Mutations in a minibinder against a Trichinella protein

The target was the Golgi-associated PDZ and coiled-coil motif-containing protein of Trichinella, possibly a single domain of it.

Target sequence: MARPTDALTGDQAQQGVCFYASLEQVEKQFDRAFVDLDLLLGQVDIEQLELTLHGRRKLTILSAAFARLIHKCQSLFHANQSYQSFIIALSV

Starting binder sequence: DDDDDDDDDEELAADDEEWLTERAVEAYEEFLAQGGGASEAGDRAIVRRILDGMSPSERSSAKHAYRYAYFNAEDLSPDRREFLRLALLV

Predicted structure:
């Protein structure tokens, strides 16, 4: 039974809880690997400092790309919820 | 393709850098205000409280800033680096 509403339905609200919980698990896995890689880079001999600095620059670029991907996932999820609300409004 | 002297990309990154760094500094200052630095278990609890005070979307944005600051803040003290590491892992 779908009725037009200006607010999220109960199903849509639960979808948000599940979506953000899933994203948080992905971020925790990334952050654990990120910190572990930094620890390994800190163990490299000081004579290879240029290699270590280059590695950290690559990690920065990778982290920025990861953040953009997370943001894109959030944007697509919110667009999908907007379309769901629009479809429900049309089904009257 | 391997050109890394693109001024437009560097300029946009510099603007993001300042904002990202500022977000990380604000979190570290709040951590200190709550008594951070006294013990590992206490620090973990403070960081968890700070993060739990954010919505999930805000936490994701904050962690992006923390990742950036972790490698790129020019005057990153050992204490601030340890805070950022803890904030990422909690």
């Amino acid at each position: 039974m779908a009725r037009p509403t200006d607010a999220l339905t109960g199903d849509q609200a639960q979808q948000g809880v599940c979506f953000y919980a899933s994203l948080e698990q992905v971020e925790k896995q990334f952050d654990r690997a990120f910190v572990d890689l930094d620890l390994l880079l800190g163990q490299v001999d000081i004579e290879q400092l240029e290699l270590t600095l280059h590695g950290r620059r690559k990690l920065t670029i990778l982290s920025a790309a990861f953040a953009r991907l997370i943001h894109k996932c959030q944007s697509l999820f919110h667009a999908n919820q907007s379309y769901q609300s629009f479809i429900i409004a049309l089904s009257v | 393709d391997d050109d890394d002297d693109d001024d437009d990309d560097e300029e946009l990154a510099a603007d993001d850098e300042e904002w990202l760094t500022e977000r990380a500094v604000e979190a570290y200052e709040e951590f200190l205000a709550q008594g951070g630095g006294a013990s590992e278990a206490g620090d973990r609890a403070i960081v968890r409280r700070i993060l739990d005070g954010m919505s999930p979307s805000e936490r994701s944005s904050a962690k992006h800033a923390y990742r950036y600051a972790y490698f790129n803040a020019e005057d990153l003290s050992p204490d601030r680096r340890e805070f950022l590491r803890l904030a990422l892992l909690v």

No binding measurements entered this work; every structure and effect was predicted.

1. The first candidate carried R85F in binder helix 4, where the arginine had rested against target V35. Predicted binding showed a loss relative to the starting design. The variant could not be placed reliably on the target, perhaps because a rigid aromatic ring fitted poorly there.

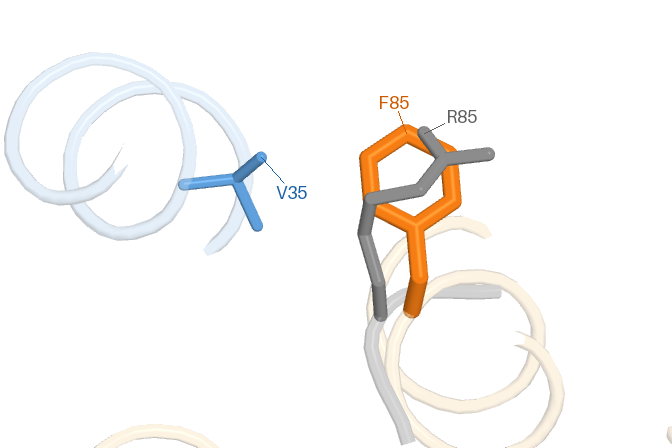
R85F beside target V35, with the old side chain in gray, the new one in orange and target residues in blue. Only one of the repeated predictions is pictured each time, with dashes for its possible hydrogen bonds; the text follows the consensus of the predictions, so the two can differ.

2. V90S replaced the binder's last residue, which had only grazed target K28. Carrying it, the binder was essentially unchanged in predicted binding. Serine made the same marginal contact, suggesting that this position contributed little.

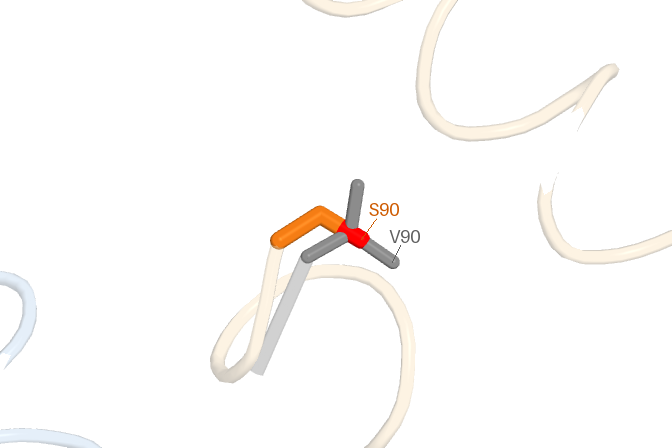
V90S, with no target residue close enough to draw.

3. R67D altered a helix 3 arginine that had formed salt bridges with target E27 and D31 and lain against target F30, F34, S63 and F66. The computed outcome was a steep decline in binding. No dependable complex emerged. Aspartate probably lacked the reach to cover the aromatic patch, and it brought negative charge toward acidic partners.

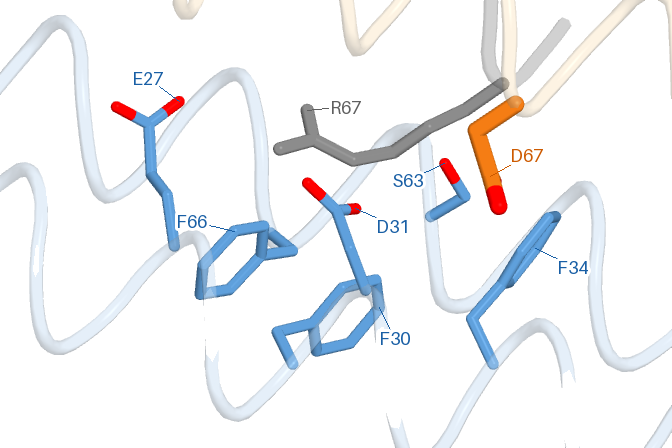
R67D, laid onto the earlier design's pose, with target E27, F30, D31, F34, S63 and F66.

4. L89N changed a helix 4 leucine that had contacted target V35. It was predicted to reduce affinity sharply, and the starting design remained the current lead. The variant's placement was uncertain, plausibly because a polar amide could not replace leucine's hydrophobic contact.

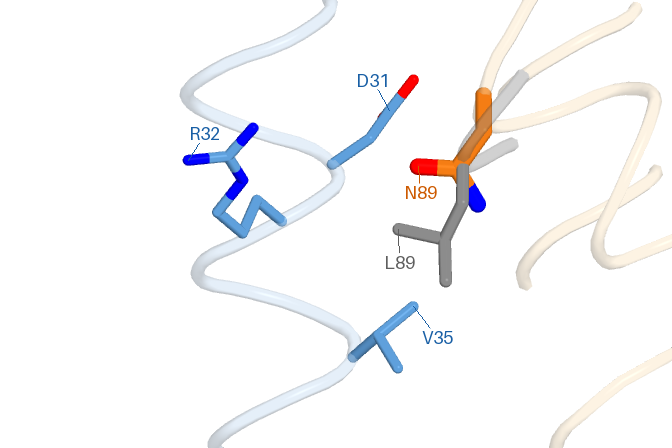
L89N near target D31, R32 and V35.

5. Y70L replaced a helix 3 tyrosine that had lain against target F34 and D38 and hydrogen-bonded to the latter. It rendered the binder far more potent in predicted binding, and this candidate became the current lead. Leucine kept both packing contacts without the hydrogen bond, while binder R85 gained a salt bridge to target D38 and contact with target L39. The smaller side chain may have opened the aspartate to a charged partner.

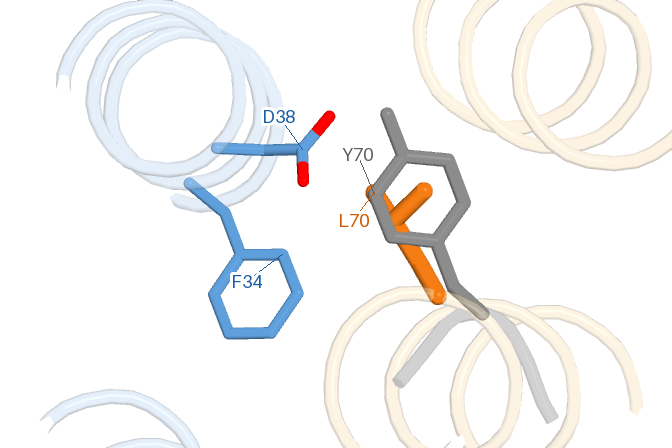
Y70L with target F34 and D38.

6. R85V removed the arginine that now touched target V35 and L39 and paired with target D38. Predicted binding was roughly at parity with the current lead, which was retained. Valine reached only target V35, and the binder shifted. Binder R48 paired with target E24, though near the like-charged target K28, and binder S61 hydrogen-bonded to target H71. Binder R67 lost target E27 and F66, and binder L70 lost target F34. These gains and losses may have balanced.

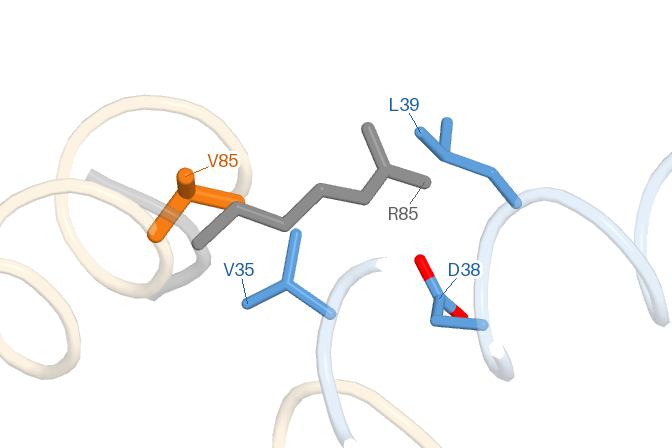
R85V with target V35, D38 and L39.

7. D8T lay in the binder's acidic N-terminal loop, where the aspartate had made no lasting target contact. With it, modelled binding was about the same. Threonine also stayed clear of the target, which probably explained the tolerance.

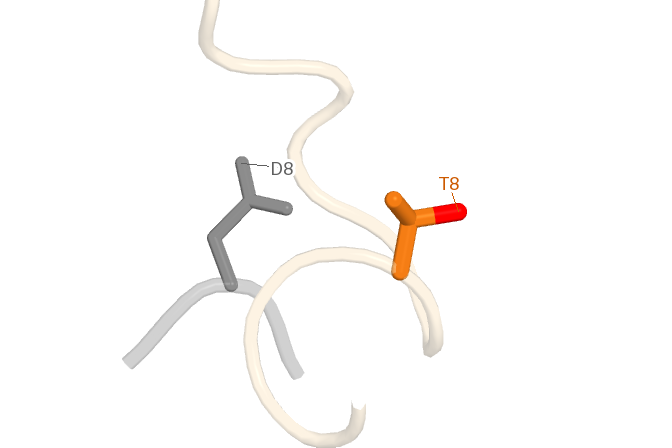
D8T, with the old binder laid onto the new pose and no target residue close enough to draw.

8. Two mutations were combined: E74Q, at a loop residue touching target L53, and R85E, at the arginine contacting target V35, D38 and L39. The predicted outcome was no appreciable change in binding. Binder Q74 left the target, and binder E85 kept target V35 but sat near the like-charged target D38. Binder R67 and L70 lost the same contacts as in candidate 6. New hydrogen bonds, from binder S61 to target H71 and binder H64 to target S63, may have compensated.

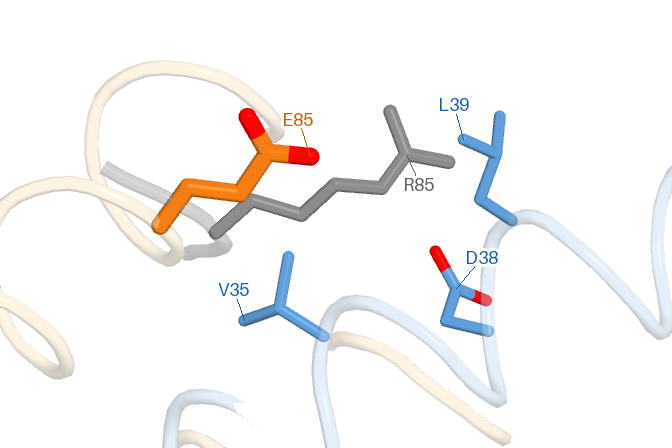
R85E with target V35, D38 and L39.

9. R67N was paired with R81E. Binder R67 had spanned the target's acidic and aromatic patch, while binder R81, in helix 4, had paired with target D38 close to the like-charged target R56. The combination was predicted to reduce affinity greatly, and no reliable arrangement was found. Losing R67 was a plausible cause, given candidate 3, but the effects were not separated.

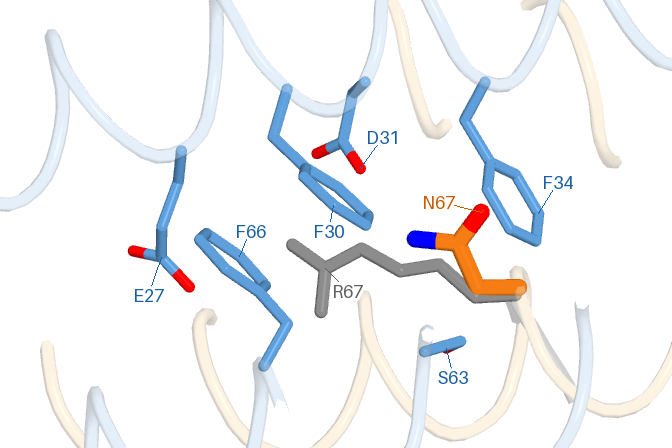
R67N, laid onto the earlier design's pose, with target E27, F30, D31, F34, S63 and F66.

10. P56S replaced a helix 3 proline that had leaned on target Y20. It rendered the binder neither more nor less potent in predicted binding. Serine maintained the contact, so the proline ring appeared dispensable.

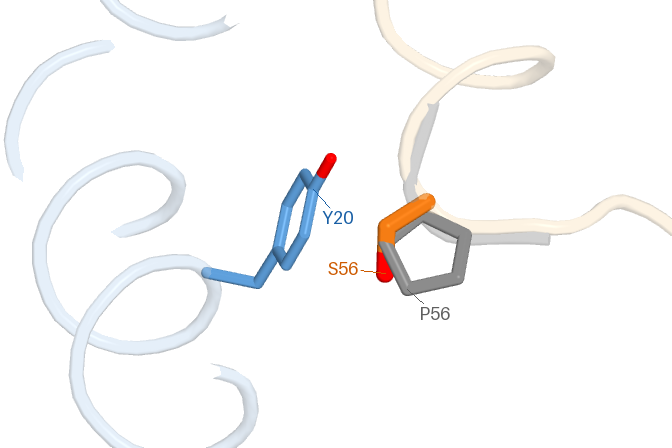
P56S beside target Y20.

11. S57G and R67H were introduced together in helix 3. The serine had lightly brushed target Y20 and Q74, and the arginine had engaged target E27, D31 and the neighboring phenylalanines. Predicted binding showed a large loss relative to the current lead. The model gave no trustworthy placement. Histidine, shorter and mostly neutral, probably could not stand in for arginine, although glycine may also have loosened the helix.

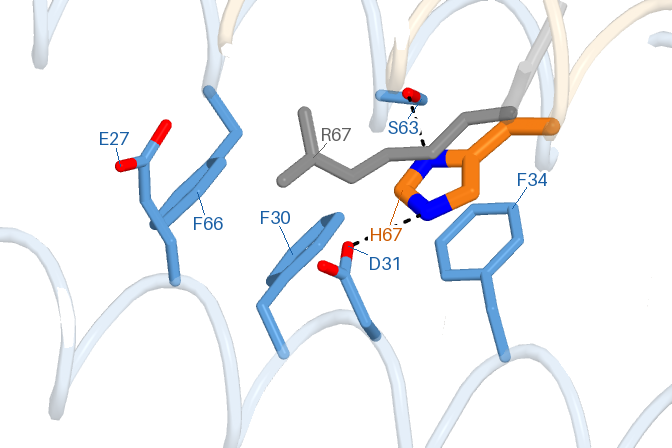
R67H with target E27, F30, D31, F34, S63 and F66.

12. D16E changed a helix 1 residue with no persistent target contact, and S57P changed the serine at the fringe of target Y20 and Q74. Carrying both, the binder was improved in predicted binding and became the current lead. Binder E16 remained off the interface, whereas binder P57 settled against target Y20. Proline suits the start of a helix and packs well against aromatic rings, making it the likelier contributor, though neither mutation was tested alone.

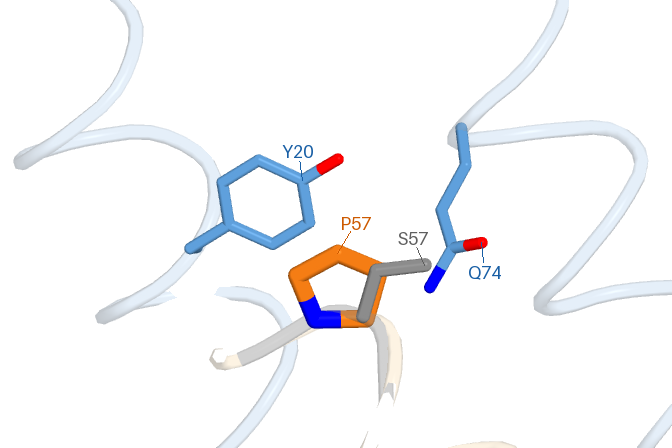
S57P with target Y20 and Q74.

13. R81T and R85M replaced the helix 4 arginines that had both paired with target D38; R85 had also touched target V35 and L39. The computed outcome was a decline in binding. Methionine preserved those nonpolar contacts, but threonine did not engage the target. Binder R67 also lost target E27, and binder E74 lost target L53. Leaving target D38 without a positive partner may have been costly.

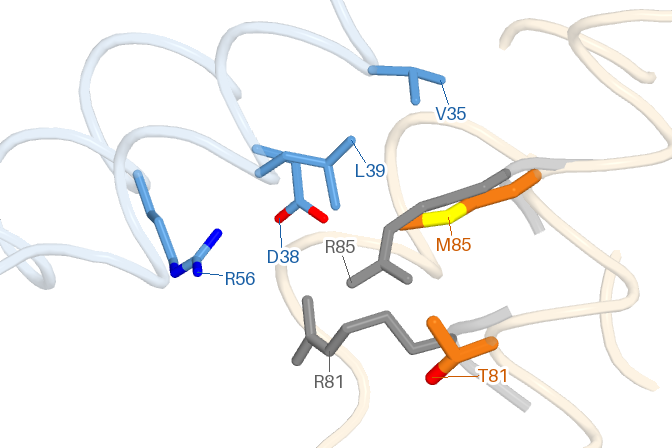
R81T and R85M with target V35, D38, L39 and R56.

14. D9Q, at a loop residue that had skimmed target R68, was combined with R85E, again removing the arginine beside target V35, D38 and L39. The pair was predicted to reduce affinity. Binder Q9 grazed target I61, and binder E85 kept target V35 but faced the negative target D38. Despite new contacts with target T60 and H71, binder P57 lost target Y20 and binder R67 lost target E27 and F66. Because R85E had been tolerated in candidate 8, charge repulsion alone seemed an incomplete explanation.

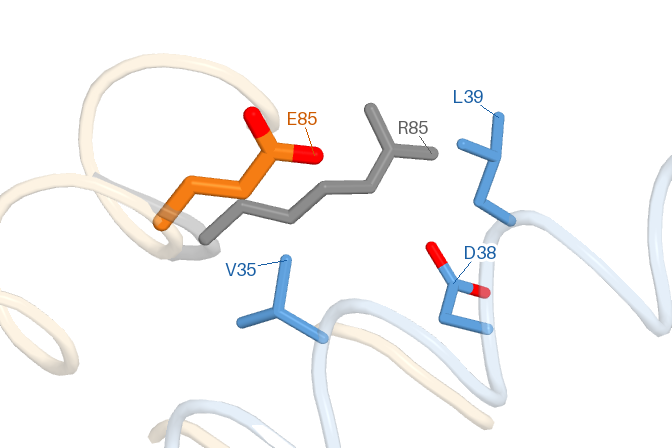
R85E with target V35, D38 and L39.

15. Y68L replaced a helix 3 tyrosine that had rested on target T60. It rendered the binder much less potent in predicted binding. Leucine still touched that threonine, while binder L88 gained target F34 and binder E74 lost target L53. These small differences did not explain so large an effect.

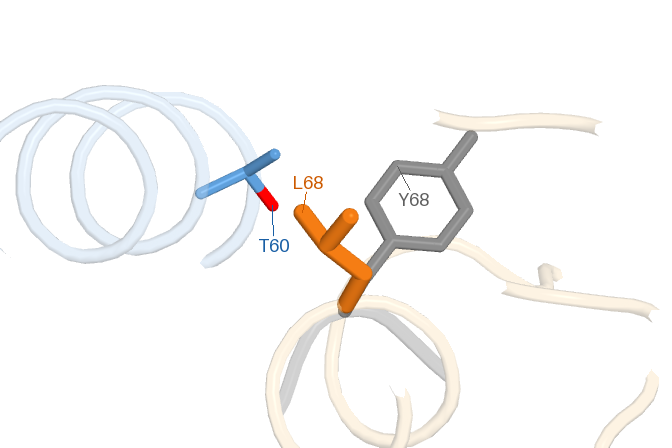
Y68L beside target T60.

16. D7L changed an N-terminal loop residue that had not stably touched the target. Predicted binding was on a par with the current lead, which was kept. Leucine found no partner either, and the accompanying loss of contact between binder E74 and target L53 appeared to matter little.

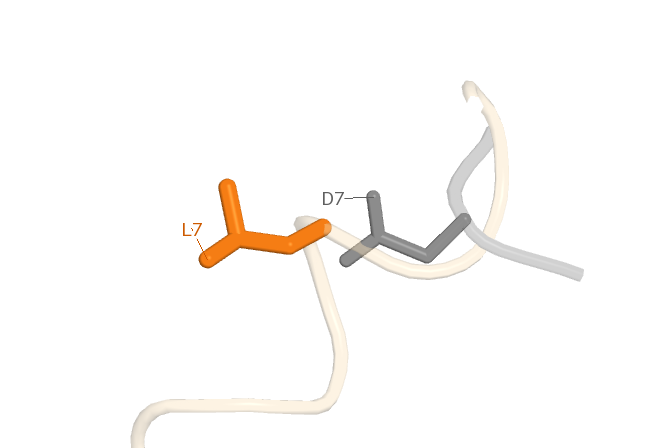
D7L, with the old binder laid onto the new pose and no target residue close enough to draw.

17. E10N altered another residue of that loop without a lasting target contact. Carrying it, the binder was effectively unchanged in modelled binding. Asparagine likewise formed no stable interaction, suggesting that this charge was not needed.

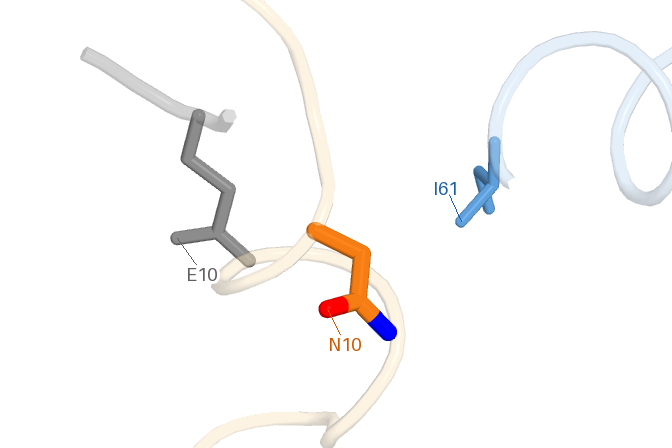
E10N near target I61, with the old binder laid onto the new pose.

18. L89D replaced the helix 4 leucine, which by then lay against target R32 and V35. The predicted outcome was a severe decline in binding. Aspartate held neither contact, despite the positive charge of target R32. Together with L89N, this suggested that the site needed a hydrophobic side chain.

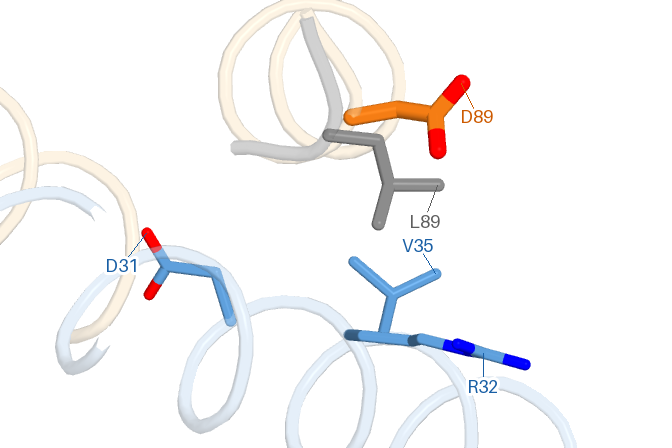
L89D near target D31, R32 and V35.

19. F71Q changed a helix 3 phenylalanine that had contacted target F34, L37, D38, L41, R56 and L59. It was predicted to enhance affinity and was carried forward. Glutamine gave up target L37 and L41 but still lay against target F34, R56 and L59, and it hydrogen-bonded to target D38 and R56. Elsewhere, binder L88 gained target F34, while binder R67, L70 and E74 lost target E27, F34 and L53, respectively. An amide, able to donate and accept hydrogen bonds, probably suited these oppositely charged neighbors better than a ring.

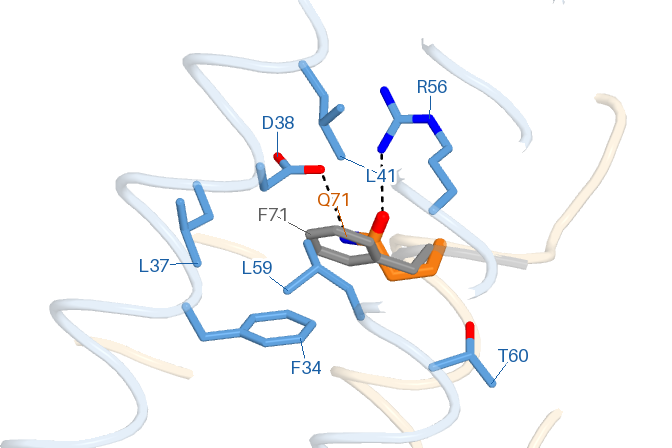
F71Q with target F34, L37, D38, L41, R56, L59 and T60.

Candidate 19 was the best design overall. It carried D16E, S57P, Y70L and F71Q, had a confidently modelled interface, and was predicted to bind far better than the starting design.

Final binder sequence: DDDDDDDDDEELAADEEEWLTERAVEAYEEFLAQGGGASEAGDRAIVRRILDGMSPPERSSAKHAYRYALQNAEDLSPDRREFLRLALLV

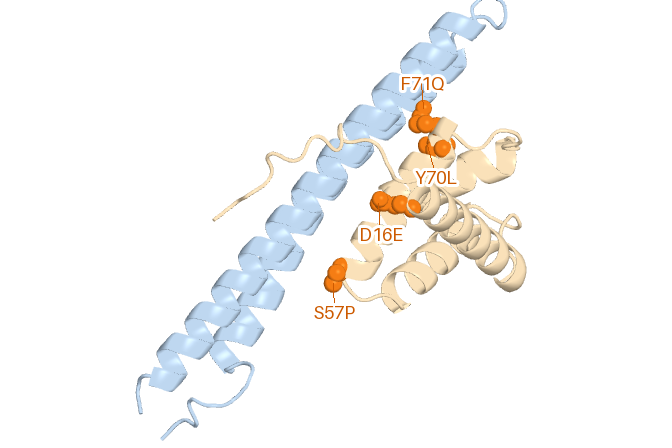
The final complex, with the target in pale blue, the binder in pale orange and side chains that differ from the start as orange spheres.

The predictions favored an interface carried by binder helices 3 and 4. At its center, they favored a long, positive arginine at binder position 67, pairing with target D31 and covering target F30, F34 and F66. They also favored tyrosine at position 68 against target T60, and hydrophobic leucine at position 89 against target R32 and V35. Around target D38, the preferred binder residues were a compact leucine at 70 and a hydrogen-bonding glutamine at 71. Proline at binder position 57, against target Y20, was favored only as part of a pair. Binder S60, K63, H64, N72 and L88 also contacted the target but were not varied.

The tested N-terminal positions 7, 8 and 10 tolerated substitution, as did binder positions 56 and 90, and position 85 did so in some settings. The predictions argued against shorter replacements for binder R67, polar or acidic residues at 89, leucine at 68, phenylalanine at 85, and removing the arginines at 81 and 85 together.